Researcher: The target is a phage protein from Gammaproteobacteria, possibly one domain of a longer chain, and the binder is a nanobody.

Target sequence: MDIEITSPINIRLDVIELDEHIPSLKFNFEIQVDKFSYSLNVSSNAWLECQCLDEFIDNMRNGDIAHLKDMNGCFELILNPVLGWLEWSCAKEDLHGYTTVSKGKEKLTDDAKSAIYAAFNDYPKWW

Starting nanobody: QVQLVESGGGLVQPGGSLRLSCAASGFTFSDFIMYWVRQAPGKGPEWLSHMSPSGGITKYTDSVKGRFTISRDNAKNTLYLQMNSLKPDDTAVYYCVAIPSRNLKLQYWGQGTQVTVSS

Predicted complex (target, then binder):
Amino acid sequence: MDIEITSPINIRLDVIELDEHIPSLKFNFEIQVDKFSYSLNVSSNAWLECQCLDEFIDNMRNGDIAHLKDMNGCFELILNPVLGWLEWSCAKEDLHGYTTVSKGKEKLTDDAKSAIYAAFNDYPKWW
Amino acid sequence: QVQLVESGGGLVQPGGSLRLSCAASGFTFSDFIMYWVRQAPGKGPEWLSHMSPSGGITKYTDSVKGRFTISRDNAKNTLYLQMNSLKPDDTAVYYCVAIPSRNLKLQYWGQGTQVTVSS
Repeated sequence: MDIEITSPINIRLDVIELDEHIPSLKFNFEIQVDKFSYSLNVSSNAWLECQCLDEFIDNMRNGDIAHLKDMNGCFELILNPVLGWLEWSCAKEDLHGYTTVSKGKEKLTDDAKSAIYAAFNDYPKWW
Repeated sequence: QVQLVESGGGLVQPGGSLRLSCAASGFTFSDFIMYWVRQAPGKGPEWLSHMSPSGGITKYTDSVKGRFTISRDNAKNTLYLQMNSLKPDDTAVYYCVAIPSRNLKLQYWGQGTQVTVSS
């Protein structure tokens, strides 16, 4: 079962592993942006602390700024429900120490806020 | 070949107790998250309880919390469910489900054991 966001852009999180000792999850992620003048697809994987995910969901429930960040700084998702924006970023370092960064900022409607919350809150907890 | 075989079901009076067992083979049991799931006639499956591979994390759904106890013995490759204070609403087929912690997309199901709580 995936966590899937379809608005304002397509973000898919596919949880694939649990490490029970630091409760953490490995996930594959894909971000797909299709606009009139461009398209972008970013995919990779990352490890996320289970507590970070729990706090992200709690903050969305409370209408607070919700921040999802992986353990290595490779993936970041920020929702600001009051100001109405979603911000994302991905960073990947190659074997030579050079870093490629992708990022975007999108308008976050009330319908999108509700759908994103449902997608994360309804995901079955492995932790 | 993954195999899960449930046992210990049967007929019991309200207020009674049963202990279910799930014997596992064909995989490294200590690498799997283990679940108990039940399905009553005409209803969808209800995920009751699960236990992390080492047994360090345990979760229960509200309807069984305080009455049911999940446990595992990794040396014997066996999962258990102790069911106390049984009610007619607990009547269902009970399934053992195994999910590899290193691949959460896979689920392995046993064939189930019937539990009937009736006067």

Modeller: Every structure and every outcome discussed here is computed, not measured: a likely but untested prediction from a structural model.

Researcher: Counting residues straight along each chain, the first variant carries I99R in CDR3. What does arginine do there?

Modeller: It is predicted to impair binding, so the starting design remains the parent. In the parent, the binder's I99 lies against W126 of the target, one greasy side chain on another. The model finds no reliable placement for R99. A likely reason is that a long, charged side chain is a poor substitute for isoleucine beside a large aromatic ring.

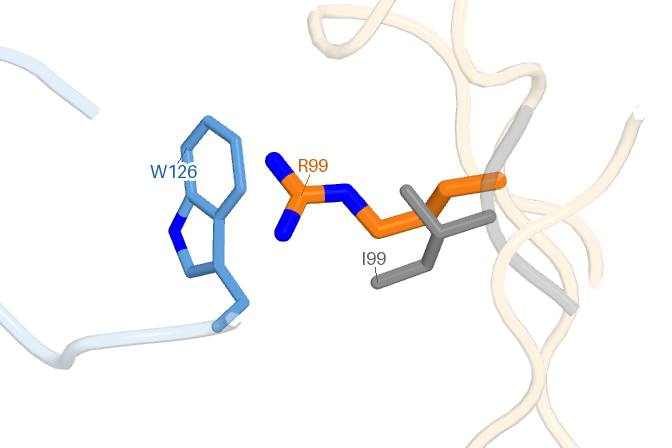
The mutation I99R beside target residue W126, with the old side chain in gray, the new one in orange and the target in blue. Here and below, any dashes link polar atoms that lie close in one sampled model; the discussion ignores those that don't recur across predictions.

Researcher: The next variant changes two CDR2 residues, P53F and G55R. The target's E20 is close by, so does a positive charge help?

Modeller: The pair scores below the parent, and neither mutation is kept. P53 rests on the target's E20, while G55 only grazes it. Neither F53 nor R55 gets a dependable position in the model. Perhaps two large side chains are simply too much for this part of the loop, but the variant can't show which one does the harm. An opposite charge nearby is evidently no guarantee of a better score.

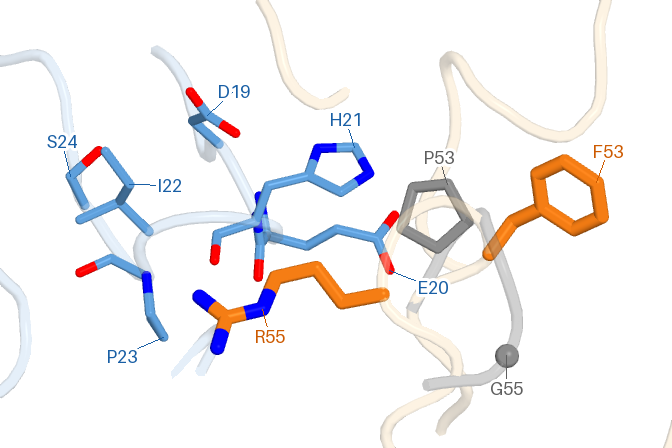
The mutations P53F and G55R laid onto the parent's pose, near target residues E20, H21 and P23.

Researcher: Back in CDR3, one variant combines I99M with S101A. Both are fairly gentle changes.

Modeller: Even so, the modelled interaction gets weaker, and the parent stands. I99 covers W126 of the target, and S101 pairs with the target's L18, backbone to backbone. The model is unsure where M99 and A101 sit. Alanine still has the backbone groups for that pairing, so losing the serine side chain doesn't obviously explain the drop. The contacts leave the cause open, as well as the share each mutation has in it.

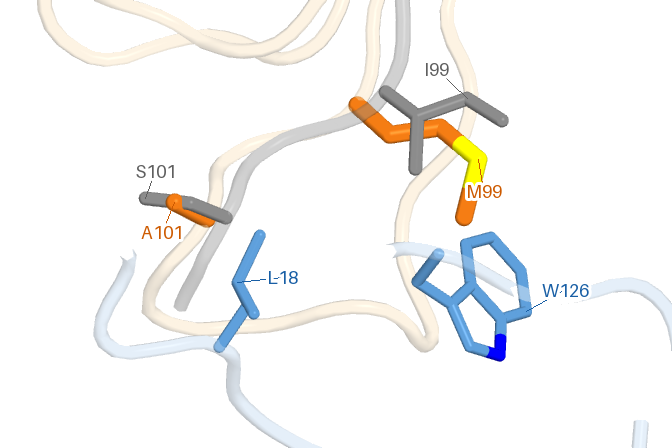
The mutations I99M and S101A near target residues L18 and W126.

Researcher: Now G56F and T58I, both in CDR2. What do a phenylalanine and an isoleucine bring?

Modeller: Together they are predicted to improve binding, and this variant becomes the parent. G56 has almost no contact with the target's E20, whereas F56 lies firmly against it. Elsewhere, the binder's R102 now reaches the target's E17. Residue 58 has no steady contact with the target before or after, so the contacts give T58I no visible role, though they can't rule one out. The likeliest gain is the surface that phenylalanine adds where glycine has no side chain.

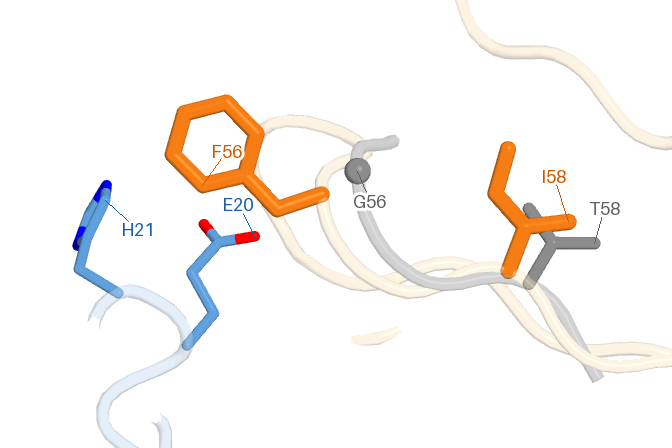
The mutations G56F and T58I near target residues E20 and H21.

Researcher: With F56 and I58 in place, the next variant has S54T and K59H, again in CDR2.

Modeller: This one is predicted to destabilize the complex by a wide margin, so both positions revert. S54 holds the target's E20 twice, through its backbone and through its side chain. K59 has only a light touch on the target's W127. In the variant, neither T54 nor H59 is placed with confidence. Threonine keeps serine's hydroxyl but is bulkier, which may disturb a snug arrangement; the K59H change could equally be to blame.

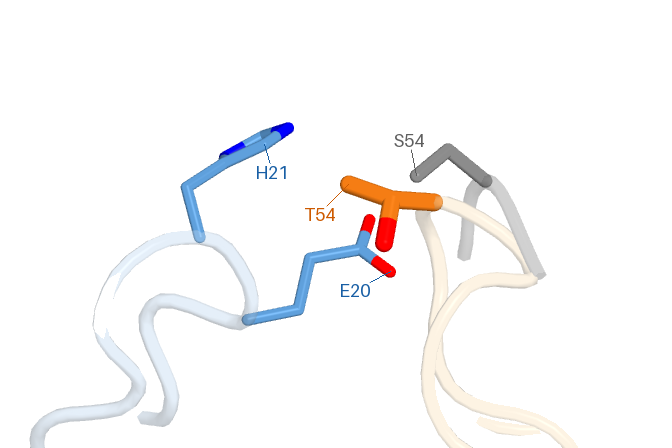
The mutation S54T laid onto the parent's pose, near target residues E20 and H21.

Researcher: What about I33N in CDR1 together with S52R in CDR2?

Modeller: The variant scores far below the parent, which stays unchanged. I33 sits against the target's L18, and S52 both touches E20 and hydrogen-bonds to it. Neither N33 nor R52 has a trustworthy position in the model. Asparagine is polar where isoleucine met a greasy leucine, a plausible cost. Arginine could in principle attract the acidic E20, but any such benefit doesn't rescue the pair.

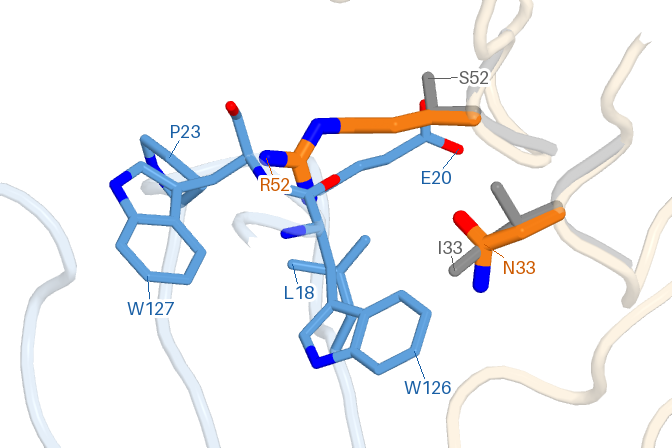
The mutations I33N and S52R laid onto the parent's pose, near target residues L18, E20 and W126.

Researcher: P53 comes up again, this time alone, as P53G.

Modeller: Binding is predicted to be impaired, and P53 is retained. Proline leans on the target's E20; glycine hardly meets it. The binder's I57 picks up a contact with the target's L18, but that doesn't make up the difference. As this is a single mutation, the drop belongs to it. Glycine has no side chain to fill the space and makes a loop more flexible, and either could contribute.

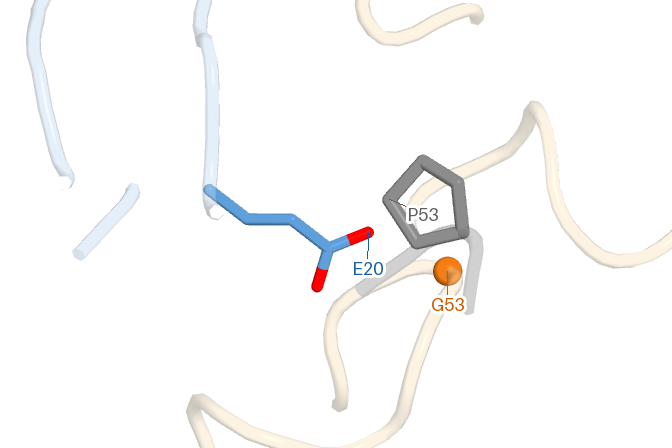
The mutation P53G near target residue E20.

Researcher: And S54H, also on its own?

Modeller: The modelled interaction gets stronger, so H54 joins F56 and I58 in the parent. H54 preserves both of serine's hydrogen bonds to the target's E20, one from the backbone and one from the side chain, and also lies against that residue. I57 gains contact with the target's L18 as well. Histidine probably helps by being larger than serine while staying polar, so it covers more of E20 without giving up the hydrogen bond.

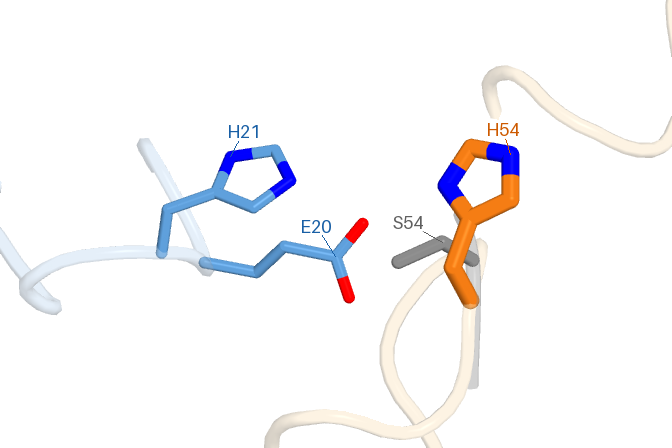
The mutation S54H near target residues E20 and H21.

Researcher: H50, at the start of CDR2, is next. The variant is H50F, a single mutation that exchanges one aromatic ring for another.

Modeller: It is predicted to destabilize the complex strongly, and H50 stays. The histidine side chain hydrogen-bonds to the backbone of the target's W127. The model gives no clear position for F50. Phenylalanine has a ring but no polar group, so it can't make that hydrogen bond, which is the simplest explanation for the large drop.

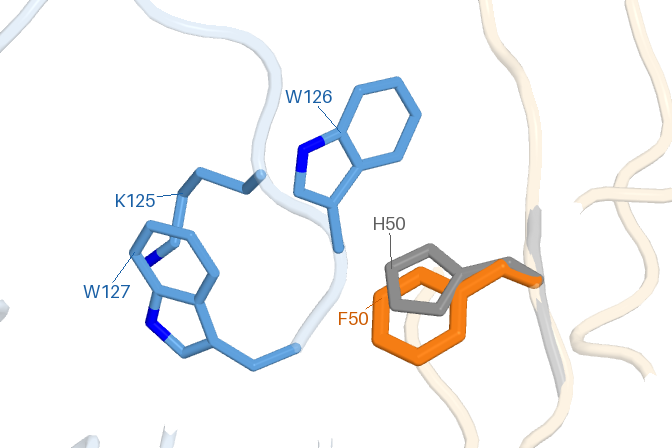
The mutation H50F laid onto the parent's pose, near target residues K125, W126 and W127.

Researcher: Then a pair that removes two hydroxyls: Y35F in CDR1 and S52L in CDR2.

Modeller: This variant scores above the parent and replaces it, bringing in F35 and L52. F35 stays against the target's W126, as Y35 did. S52 loses its hydrogen bond to E20, but L52 touches both L18 and E20. K59 now hydrogen-bonds to the backbone of the target's W127. There are losses too: P53 and I57 come away from E20, and I57 from L18. A reasonable inference is that leucine suits the greasy L18 better than serine does, though Y35F may share the credit.

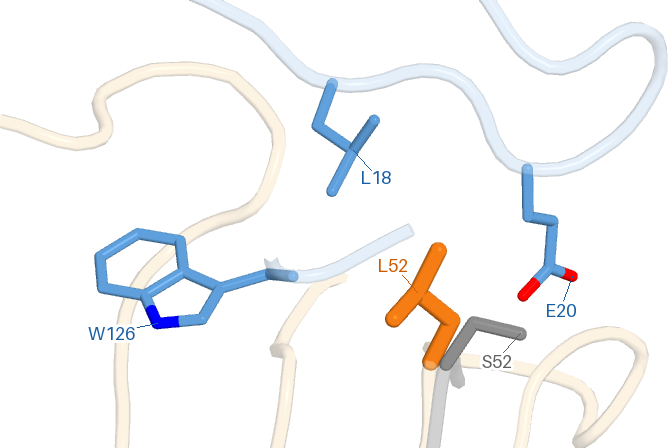
The mutation S52L near target residues L18, E20 and W126.

Researcher: On this new parent, the variant is I57Y in CDR2 with S101I in CDR3.

Modeller: It is predicted to impair binding, so neither is adopted. Yet the direct contacts survive: Y57 still meets the target's P23 and W127, just as I57 does, and I101 keeps the backbone pairing with L18. I33 even gains W126, and P53 regains E20. The one listed loss is R102's contact with the target's E17. That may matter, but the contacts don't really account for the result.

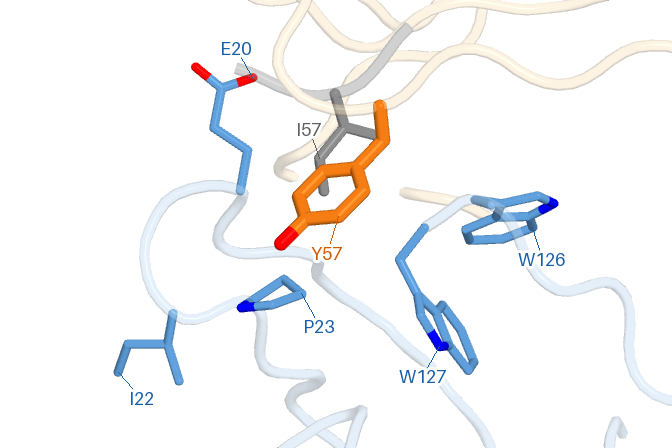
The mutation I57Y near target residues P23, W126 and W127.

Researcher: H50F returns, now alongside K105M in CDR3.

Modeller: The complex is again predicted to be much less stable, and the parent holds. In this parent, H50 hydrogen-bonds to the backbone of the target's W126 and rests on its side chain, while K105 forms salt bridges with D2 and D14. The model places neither F50 nor M105 reliably. Methionine is uncharged and can't form a salt bridge, which should cost something. But H50F alone already brings a large drop, so K105M's own effect remains unknown.

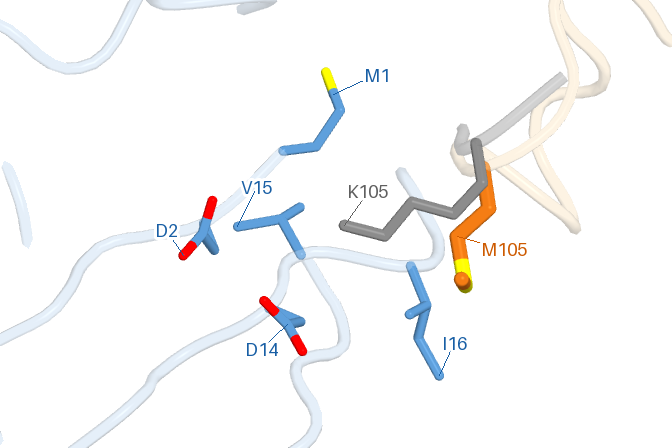
The mutation K105M near target residues D2, D14 and I16.

Researcher: Next come L52R in CDR2 and L104I in CDR3.

Modeller: The modelled interaction gets much weaker, and both leucines stay. L52 covers the target's L18 and E20. L104 is the busiest residue in CDR3: it pairs with I16 through the backbone, and its side chain meets I16, E17, L18 and W126. Confidence in the position of R52 and I104 is lacking. Placing a charge against L18 is an obvious suspect, but L104I changes the side chain's shape at a crowded spot, and the two can't be separated.

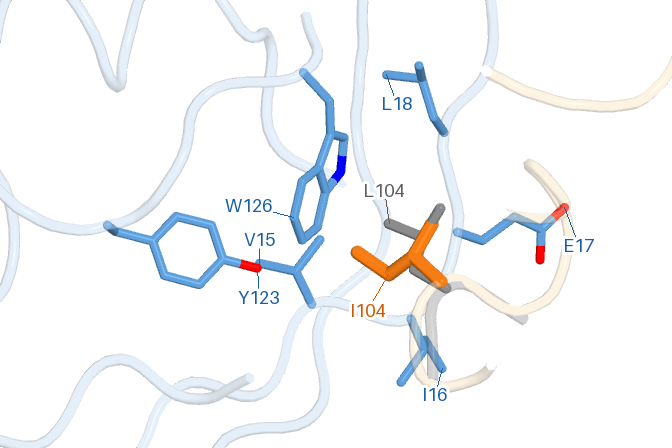
The mutation L104I near target residues I16, E17, L18 and W126.

Researcher: Two conservative changes now, I33V in CDR1 and I99F in CDR3.

Modeller: Despite that, the variant scores far below the parent and is dropped. I33 touches the target's L18, whereas V33 touches W126 instead. F99 stays on W126, as I99 does. H50 now hydrogen-bonds to the backbone of K125, K105 lies against D14, and L104 loses L18. Less cover on L18 could be part of the cause, but so large a drop isn't fully explained by these contacts.

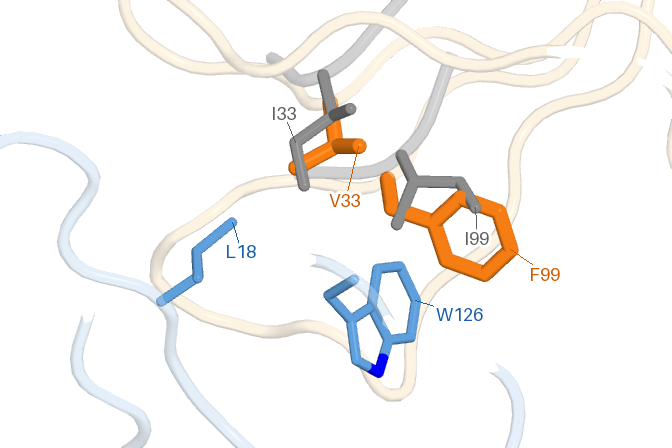
The mutations I33V and I99F near target residues L18 and W126.

Researcher: What of L52N in CDR2 with R102Y in CDR3?

Modeller: This pair, too, is predicted to destabilize the complex severely, so L52 and R102 remain. L52 sits on the target's L18 and E20, and R102 lies along E17. Neither N52 nor Y102 settles into a clear position. Asparagine is polar and poorly matched to L18, while tyrosine lacks the positive charge that faces E17. Either loss could be the larger one.

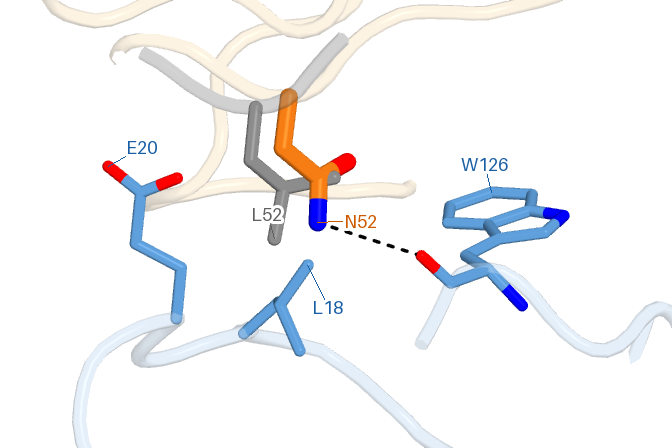
The mutation L52N near target residues L18, E20 and W126.

Researcher: F56S, in CDR2, arrives with R102H in CDR3. Can polar contacts replace the phenylalanine?

Modeller: Not according to the model: the variant scores below the parent, which is kept. F56 lies across the target's E20 and H21. S56 hydrogen-bonds to E20 through both backbone and side chain, but no longer reaches H21. H102 hydrogen-bonds to E17, where R102 rests against it, and I57 loses P23. The smaller contact surface at 56 may outweigh the added hydrogen bonds, although R102H could contribute.

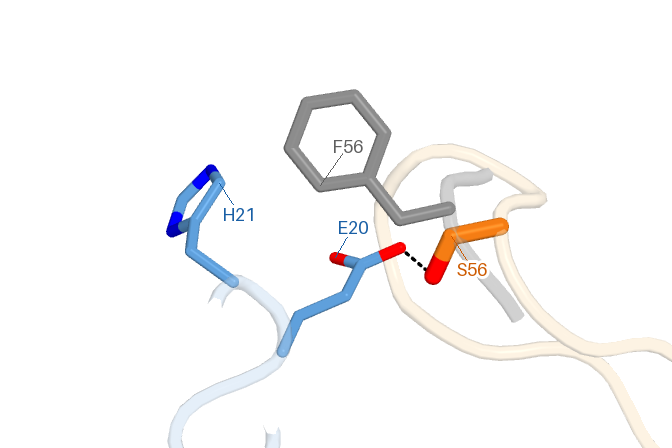
The mutation F56S near target residues E20 and H21.

Researcher: And H50Y in CDR2 with L104N in CDR3?

Modeller: Binding is predicted to be greatly impaired, and the parent is unchanged. H50 holds the backbone of the target's W126 and touches its ring; L104 has its backbone pairing with I16 and its broad contact with I16, E17, L18 and W126. The model can't place Y50 or N104 with confidence. Asparagine is smaller and polar, a poor filler for a largely greasy site, but tyrosine's share stays hidden.

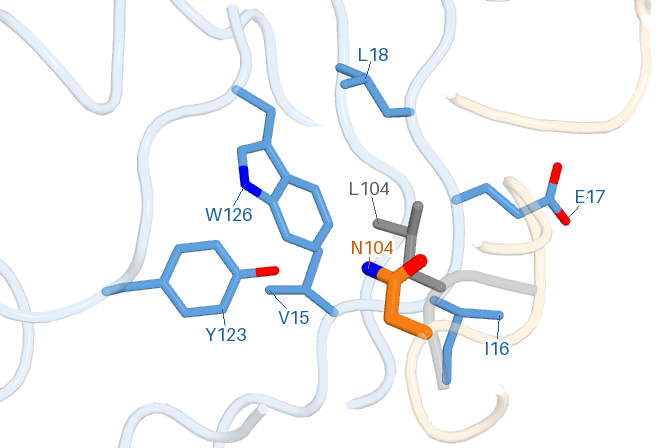
The mutation L104N laid onto the parent's pose, near target residues I16, E17, L18 and W126.

Researcher: Which design is the best overall, then?

Modeller: The parent that has stood since Y35F and S52L. It differs from the starting nanobody by Y35F, S52L, S54H, G56F and T58I, and is predicted to bind far better, with moderate confidence in the modelled interface.

Final design: QVQLVESGGGLVQPGGSLRLSCAASGFTFSDFIMFWVRQAPGKGPEWLSHMLPHGFIIKYTDSVKGRFTISRDNAKNTLYLQMNSLKPDDTAVYYCVAIPSRNLKLQYWGQGTQVTVSS

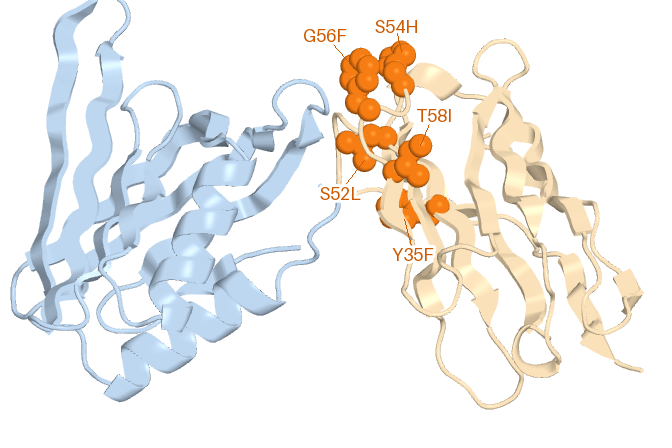
The whole final complex, with the target in pale blue, the nanobody in pale orange and the side chains that differ from the start as orange spheres.

Researcher: So what does this target want from a binder?

Modeller: The predictions favor a greasy center with polar and charged contacts around it. I33, L52, I99 and L104 cover the target's L18 and W126, along with F35 on W126. Keep these side chains hydrophobic, but don't treat them as interchangeable: variants with I33V, I99M, I99F or L104I all score lower, though each has a second mutation. Avoid arginine at 99, where it is tested alone; at 52, arginine and asparagine appear only in losing pairs.

Position 50 needs a side chain that can hydrogen-bond to the backbone near W126 and W127. Histidine does this, phenylalanine can't, and tyrosine is unresolved. Around E20, the predictions favor histidine at 54 and a broad phenylalanine at 56, with proline kept at 53. Extra charge isn't a shortcut, since the variants with G55R and S52R both score lower.

At the edges, K105 matches the acidic D2 and D14, R102 suits E17, and K59 reaches the backbone of W127. Keeping these positive charges is sensible, but their replacements are tested only in pairs. The same doubt covers I57 and S101, which are best left alone until each is varied singly.